The binder covers a stretch of β-strands and neighbouring loops, with mixed aromatic, polar and charged side chains, on a DUF4314 domain-containing protein from Lachnospiraceae. The structures and binding effects described here may be plausible, but all are computed rather than measured.

Target sequence: MNHEKEKIERLRKRYPKGMRICLDGMEGEPQMPAGLKGEVFHVDDAGQIHVGWENGSALALVPGVDKFHKINIPEKKKEVPSR

Starting binder, a nanobody: EVQLVESGGGLVQPGGSLTLSCAASGSLNSGSNMAWYRQAPGKKRELVAGIFDGDTKEYMDSVKGRFTISRDNAKNSVYLQMNSLRAEDTAVYYCTATGYDPSLGLYPTYWGQGTLVTVSS

Folding the sequences together gives this model.
């Protein structure tokens, strides 16, 4: 029981809301091409990663099944407007 | 199979409020994840709000504090309370539900037909 909570907590730390990701493959889903990008919205209690996909898909990622990677976007020096 | 029917869209002035409803028919358990998407003219569909794990709620940043998602499991329904509406909220709003299908080994997503929200003077 607590192993699954610990697994989910680790997933939430690895994939916080706002993390950018890129799909490498989702078997059986032709509308989900490799290279599709999205932003993590929420990791649920079943360990699915819900993503705001750029194509508007509602499909969630299943770690260990779907293939994806984090996008390491260089920290754009935020257009520091007059700060 | 699950069918989702949205209602409650309409024309509203900036600063106004609307409540969208989404009624689910078919076998949709209380553990299903449900969400609202929207698609503005000329834009791609975007995730607005979701309710996960029965009652965990998340929102896109631009609607946080203005929109509230809620679920009534007895009515098999999800709602989106939209307050302080802005012109940028104009879109067709879609309800979604994700249910596990053991024959596919996947979590297919079901979509409603959409309800139009227009925020205009």
């Amino acid at each position: 029981m607590n192993h699954e909570k610990e697994k989910i907590e680790r997933l939430r730390k690895r994939y916080p809301k706002g993390m950018r990701i890129c799909l490498d493959g989702m078997e059986g889903e032709p509308q989900m091409p490799a290279g599709l990008k999205g932003e993590v919205f929420h990791v649920d209690d079943a360990g699915q990663i819900h993503v705001g996909w750029e194509n508007g898909s509602a499909l969630a990622l299943v770690p260990g099944v779907d293939k994806f990677h984090k996008i390491n976007i260089p920290e754009k020096k935020k257009e520091v407007p007059s700060r | 199979e699950v069918q989702l029917v949205e209602s409650g869209g309409g024309l509203v002035q900036p600063g106004g409020s609307l409540t969208l409803s989404c009624a689910a028919s078919g076998s949709l358990n209380s553990g299903s994840n449900m969400a609202w998407y929207r698609q503005a003219p000329g834009k791609k569909r975007e995730l607005v709000a979701g309710i996960f794990d029965g009652d965990t709620k998340e929102y896109m940043d631009s609607v946080k504090g203005r929109f509230t998602i809620s679920r009534d499991n007895a009515k098999n329904s999800v709602y989106l309370q939209m307050n302080s509406l802005r012109a940028e909220d104009t879109a067709v709003y879609y309800c979604t539900a994700t249910g596990y299908d053991p024959s596919l080994g996947l979590y297919p997503t079901y979509w409603g037909q959409g309800t139009l929200v227009t925020v205009s003077s």

Residues are numbered sequentially along each chain, not by an antibody scheme. The binder's CDR1 and CDR2 loops lie over target Phe41, His42, Asp44 and His50, while CDR3 reaches target Gln48. Its framework also meets target Lys17 and the loop from Gly56 to Ala58. Each mutant is compared with the parent sequence, meaning the best design so far.

## Mutant 1

What does Phe52→Ala, in the binder's CDR2, do to binding?

Result: The replacement is predicted to diminish binding greatly. Phe52 rests against target Phe41, His42 and His50, whereas the alanine mutant has no reliable modelled placement. A methyl group probably cannot fill the space among those three rings.

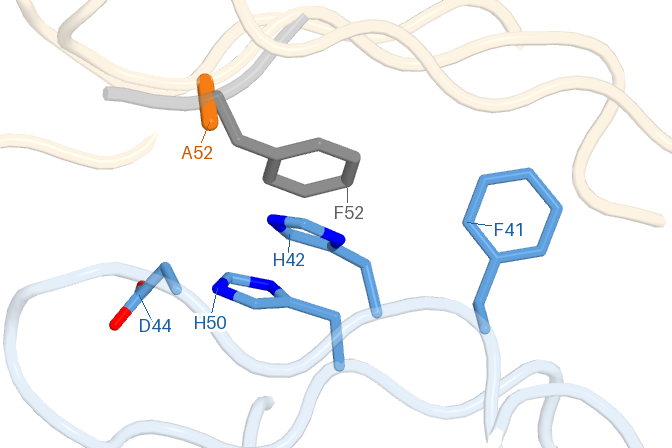
Phe52→Ala overlaid on the parent's pose near target Phe41, His42 and His50, with the old side chain gray, the new one orange and target residues blue. Dashes in these pictures mark polar contacts in a single prediction; the text follows the consensus of the predictions, so the two can differ.

## Mutant 2

How does the binder fare with Glu58→Asn, also in CDR2?

Result: This change is expected to hurt. Like glutamate, asparagine touches target Lys17 and Phe41, and it adds a hydrogen bond to the Phe41 backbone. Losing the negative charge beside the lysine may cost more than that bond returns.

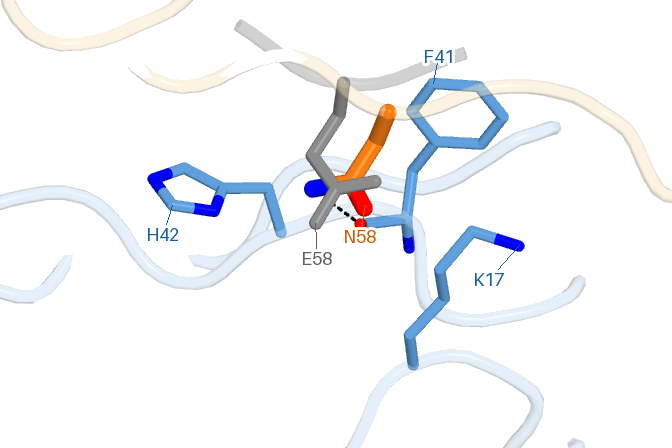
Glu58→Asn beside target Lys17, Phe41 and His42.

## Mutant 3

What follows from Phe52→Gln in CDR2?

Result: Predicted binding diminishes sharply. The ring that lies against target Phe41, His42 and His50 is gone, and no dependable bound arrangement emerges. A flexible, polar amide seems a poor substitute for a flat aromatic face.

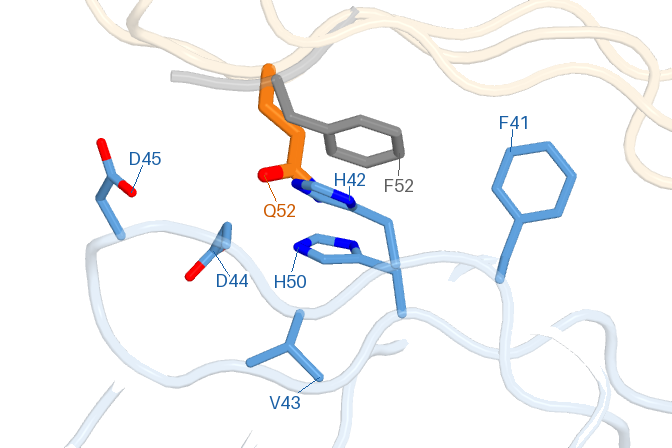
Phe52→Gln overlaid on the parent's pose, near target Phe41, His42, Asp44 and His50.

## Mutant 4

Does Thr109→Met in CDR3 make a difference?

Result: Binding is predicted to stay about the same, so the parent sequence is kept. Threonine only grazes target Ala58 and Leu59, while methionine settles against Ala58. That small nonpolar contact apparently adds little.

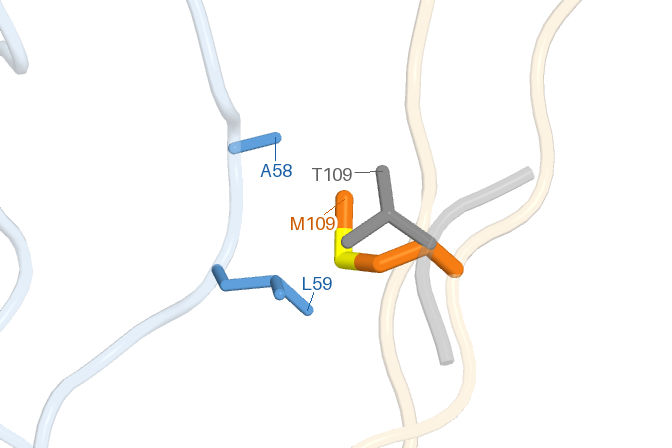
Thr109→Met beside target Ala58 and Leu59.

## Mutant 5

What is the effect of Glu58→Met in CDR2?

Result: It is expected to hurt badly. Methionine keeps the contacts with target Lys17 and Phe41 and reaches His42 as well. It is uncharged, however, and the extra packing probably cannot replace an attraction to the lysine.

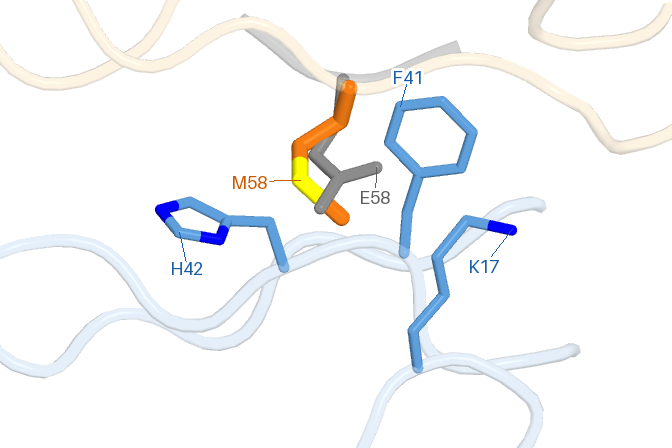
Glu58→Met with target Lys17, Phe41 and His42.

## Mutant 6

How does Tyr59→Asn in CDR2 compare with the parent sequence?

Result: Asparagine is predicted to diminish binding. Both residues hydrogen-bond to target Lys17 through their backbone. Elsewhere, binder Thr56 gains contact with target His42 and binder Tyr107 loses target Gln48, which may reflect a shift in how the binder sits.

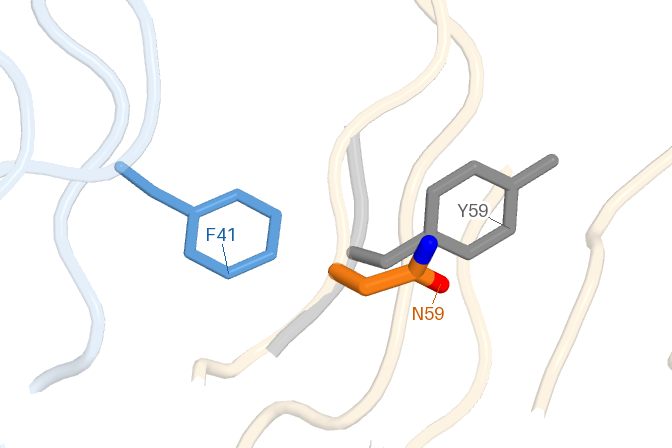
Tyr59→Asn near target Phe41.

## Mutant 7

What happens when Glu58→Asp shortens this CDR2 side chain?

Result: The shorter acid is expected to hurt. Aspartate still touches target Lys17 and Phe41, and gains a salt bridge to Lys17 and a hydrogen bond to target His42. Binder Asp61, however, loses its own bridge to that lysine, so one ion pair may simply displace another.

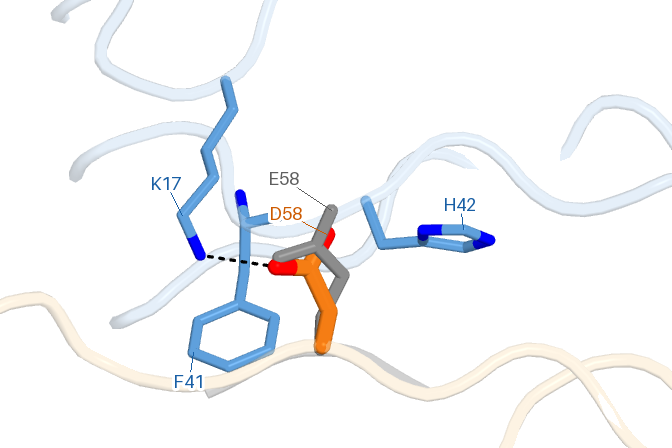
Glu58→Asp alongside target Lys17, Phe41 and His42.

## Mutant 8

How does binding respond to Asn33→Pro in CDR1?

Result: Binding is predicted to diminish. Asparagine hydrogen-bonds to target Asp44 and His50, whereas proline, with no donor, merely leans on His50. Binder Asp53 also stops packing against Asp44. New contacts from binder Thr56 to target His42 and binder Tyr107 to target Val62 apparently do not compensate.

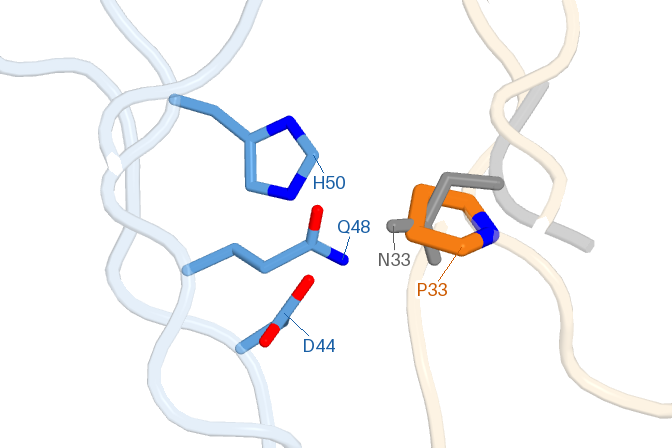
Asn33→Pro near target Asp44, Gln48 and His50.

## Mutant 9

What does Tyr107→His do in CDR3?

Result: Histidine is predicted to boost binding, and this mutant becomes the parent sequence. Tyrosine lies against target Gln48; histidine instead meets target Met26 and Leu59 and hydrogen-bonds to target Asp66. The smaller ring seems to suit a patch where nonpolar side chains border an acid.

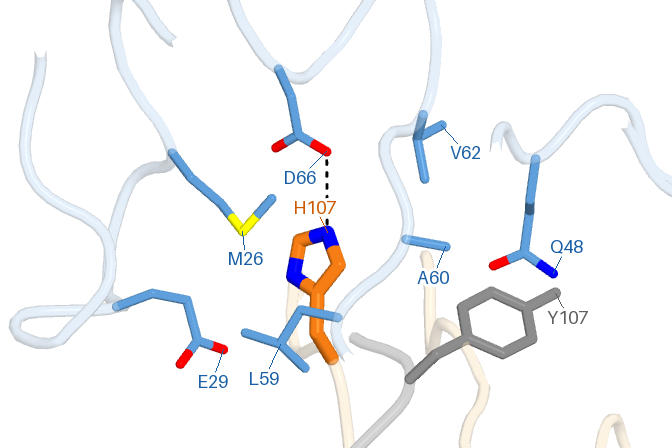
Tyr107→His among target Met26, Gln48, Leu59 and Asp66.

## Mutant 10

How does the new parent sequence respond to Tyr59→Glu in CDR2?

Result: Glutamate here is expected to hurt. The backbone hydrogen bond to target Lys17 persists, and binder Met60 gains contact with target Phe41. These contacts do not explain the decline.

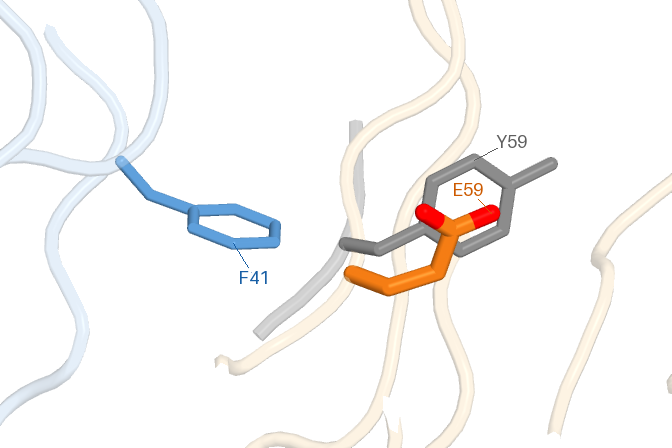
Tyr59→Glu near target Phe41.

## Mutant 11

What comes of His107→Arg in CDR3?

Result: The replacement is expected to help, and it is carried forward in the parent sequence. Arginine keeps the contacts with target Met26 and Leu59, turns the hydrogen bond with target Asp66 into a salt bridge, and hydrogen-bonds to the backbone of target Ala60. Binder Tyr100 also gains contact with target Gln48. A long hydrocarbon stem with a positive tip plausibly serves both the nonpolar and acidic parts of this patch.

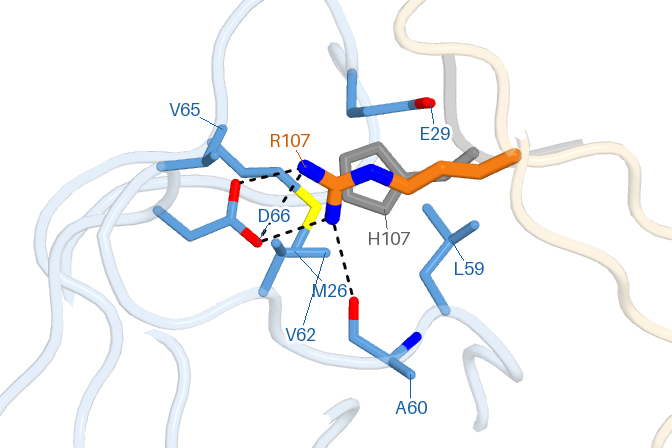
His107→Arg among target Met26, Leu59, Ala60 and Asp66.

## Mutant 12

What happens when Gly50→Glu adds a side chain in CDR2?

Result: This is predicted to diminish binding severely. Glycine only brushes target Phe41, and with glutamate the binder cannot be placed with confidence. There may be too little room for a large, charged group.

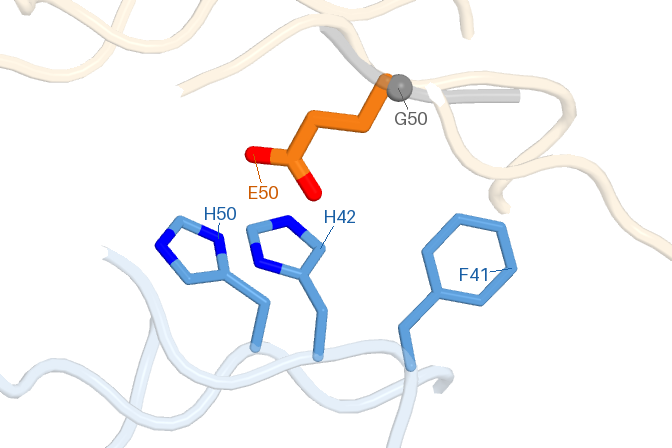
Gly50→Glu near target Phe41, His42 and His50.

## Mutant 13

How does the aromatic exchange Tyr59→Trp fare in CDR2?

Result: The larger ring is expected to hurt. The backbone hydrogen bond to target Lys17 is unchanged, so the contacts offer no explanation. Since asparagine and glutamate also fall short, tyrosine may support the binder's own local structure.

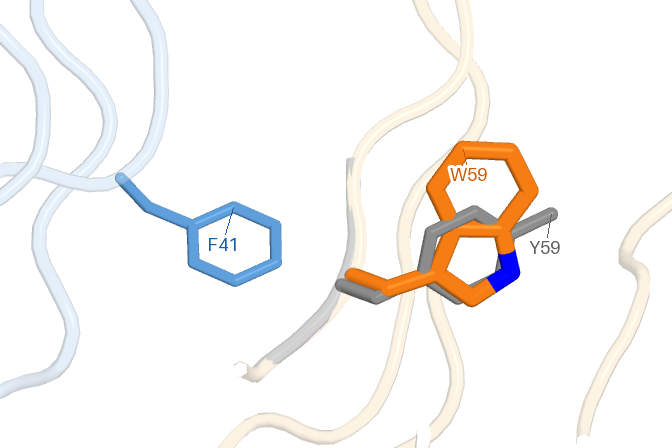
Tyr59→Trp near target Phe41.

## Mutant 14

What is the consequence of Tyr100→Val in CDR3?

Result: Predicted binding diminishes. Tyrosine lies against target Gln48 and Val62, while valine makes no lasting contact with the target. It is probably too short to span the gap.

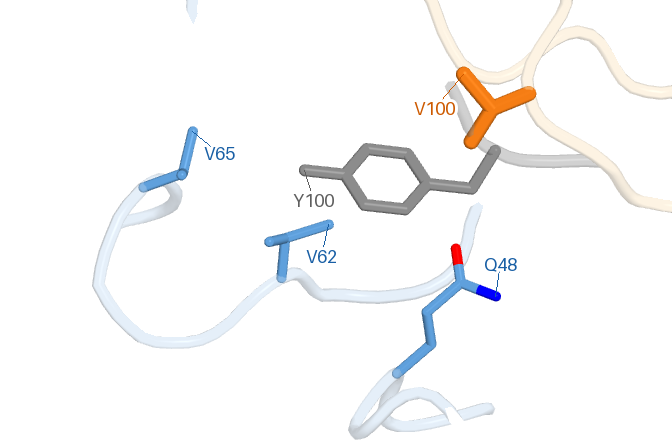
Tyr100→Val with target Gln48, Val62 and Val65.

## Mutant 15

How does Phe52→Ser in CDR2 turn out?

Result: Serine is expected to hurt greatly. It touches target Asp44 and hydrogen-bonds to target Asp45, but gives up the packing with target Phe41, His42 and His50. Binder Asn33 also loses its hydrogen bonds to Asp44 and His50, and binder Leu47 parts from target Gly52. The phenyl ring thus appears to hold the surrounding interface in place.

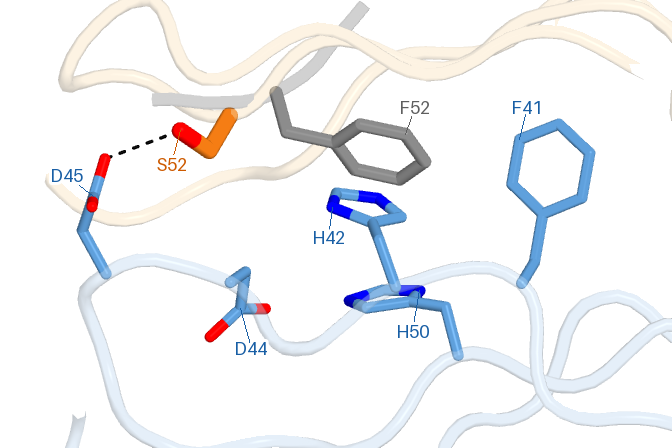
Phe52→Ser among target Phe41, His42, Asp44, Asp45 and His50.

## Mutant 16

What does Glu58→Trp in CDR2 mean for binding?

Result: Binding is predicted to diminish steeply. In this parent sequence, glutamate touches target Lys17 and Phe41 and forms a salt bridge with the lysine. The tryptophan mutant finds no convincing position on the target, probably because it removes the charge and adds bulk.

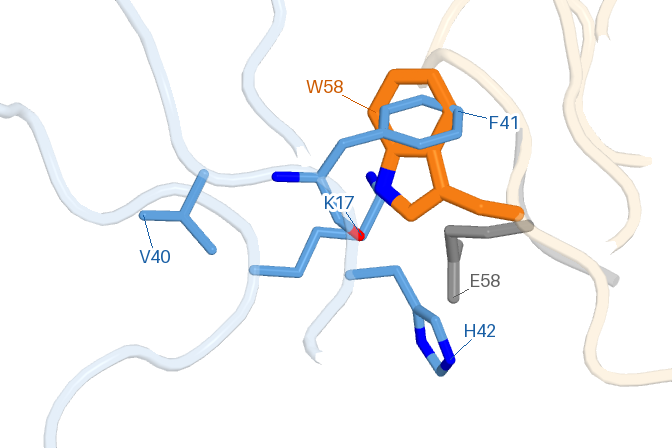
Glu58→Trp overlaid on the parent's pose, near target Lys17, Val40, Phe41 and His42.

## What the target wants

The best design is mutant 11, which differs from the start only by Tyr107→Arg, reached by way of histidine. It is predicted to bind far better than the starting nanobody, with a confidently modelled interface.

Final sequence: EVQLVESGGGLVQPGGSLTLSCAASGSLNSGSNMAWYRQAPGKKRELVAGIFDGDTKEYMDSVKGRFTISRDNAKNSVYLQMNSLRAEDTAVYYCTATGYDPSLGLRPTYWGQGTLVTVSS

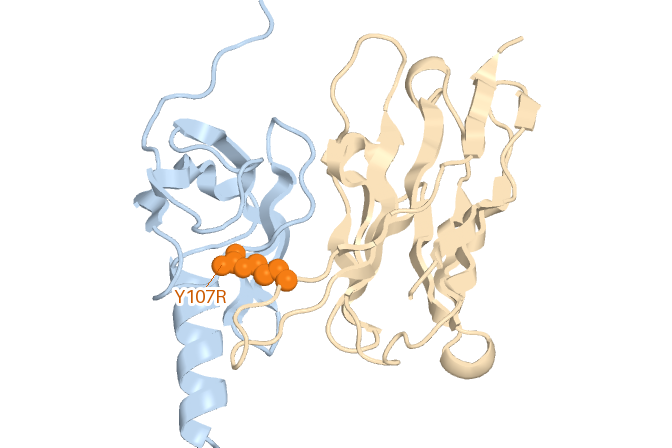
The whole final complex, with the target pale blue, the binder pale orange and the side chain from Tyr107→Arg as orange spheres.

The predictions favor a binder with phenylalanine at position 52, against target Phe41, His42 and His50, and asparagine at 33, bonding to target Asp44 and His50. They favor glutamate at binder position 58, sharing target Lys17 with binder Asp61. In CDR3, they prefer tyrosine at 100 to reach target Gln48 and Val62, and arginine at 107 to lie along target Met26 and Leu59 and pair with Asp66. Binder Tyr59 is best kept, although its contact is through the backbone, while position 109 accepts threonine or methionine. The framework contacts of binder Tyr37, Arg45, Leu47, Asp61 and Trp111 persist, but no mutant alters those residues.

The predictions argue against small or polar side chains at binder position 52, glutamate in place of Gly50, proline at 33, a short side chain at 100, and removing the charge or shortening the reach at 58. Added contacts alone are a poor guide, since several mutants gain them and are still expected to bind less well.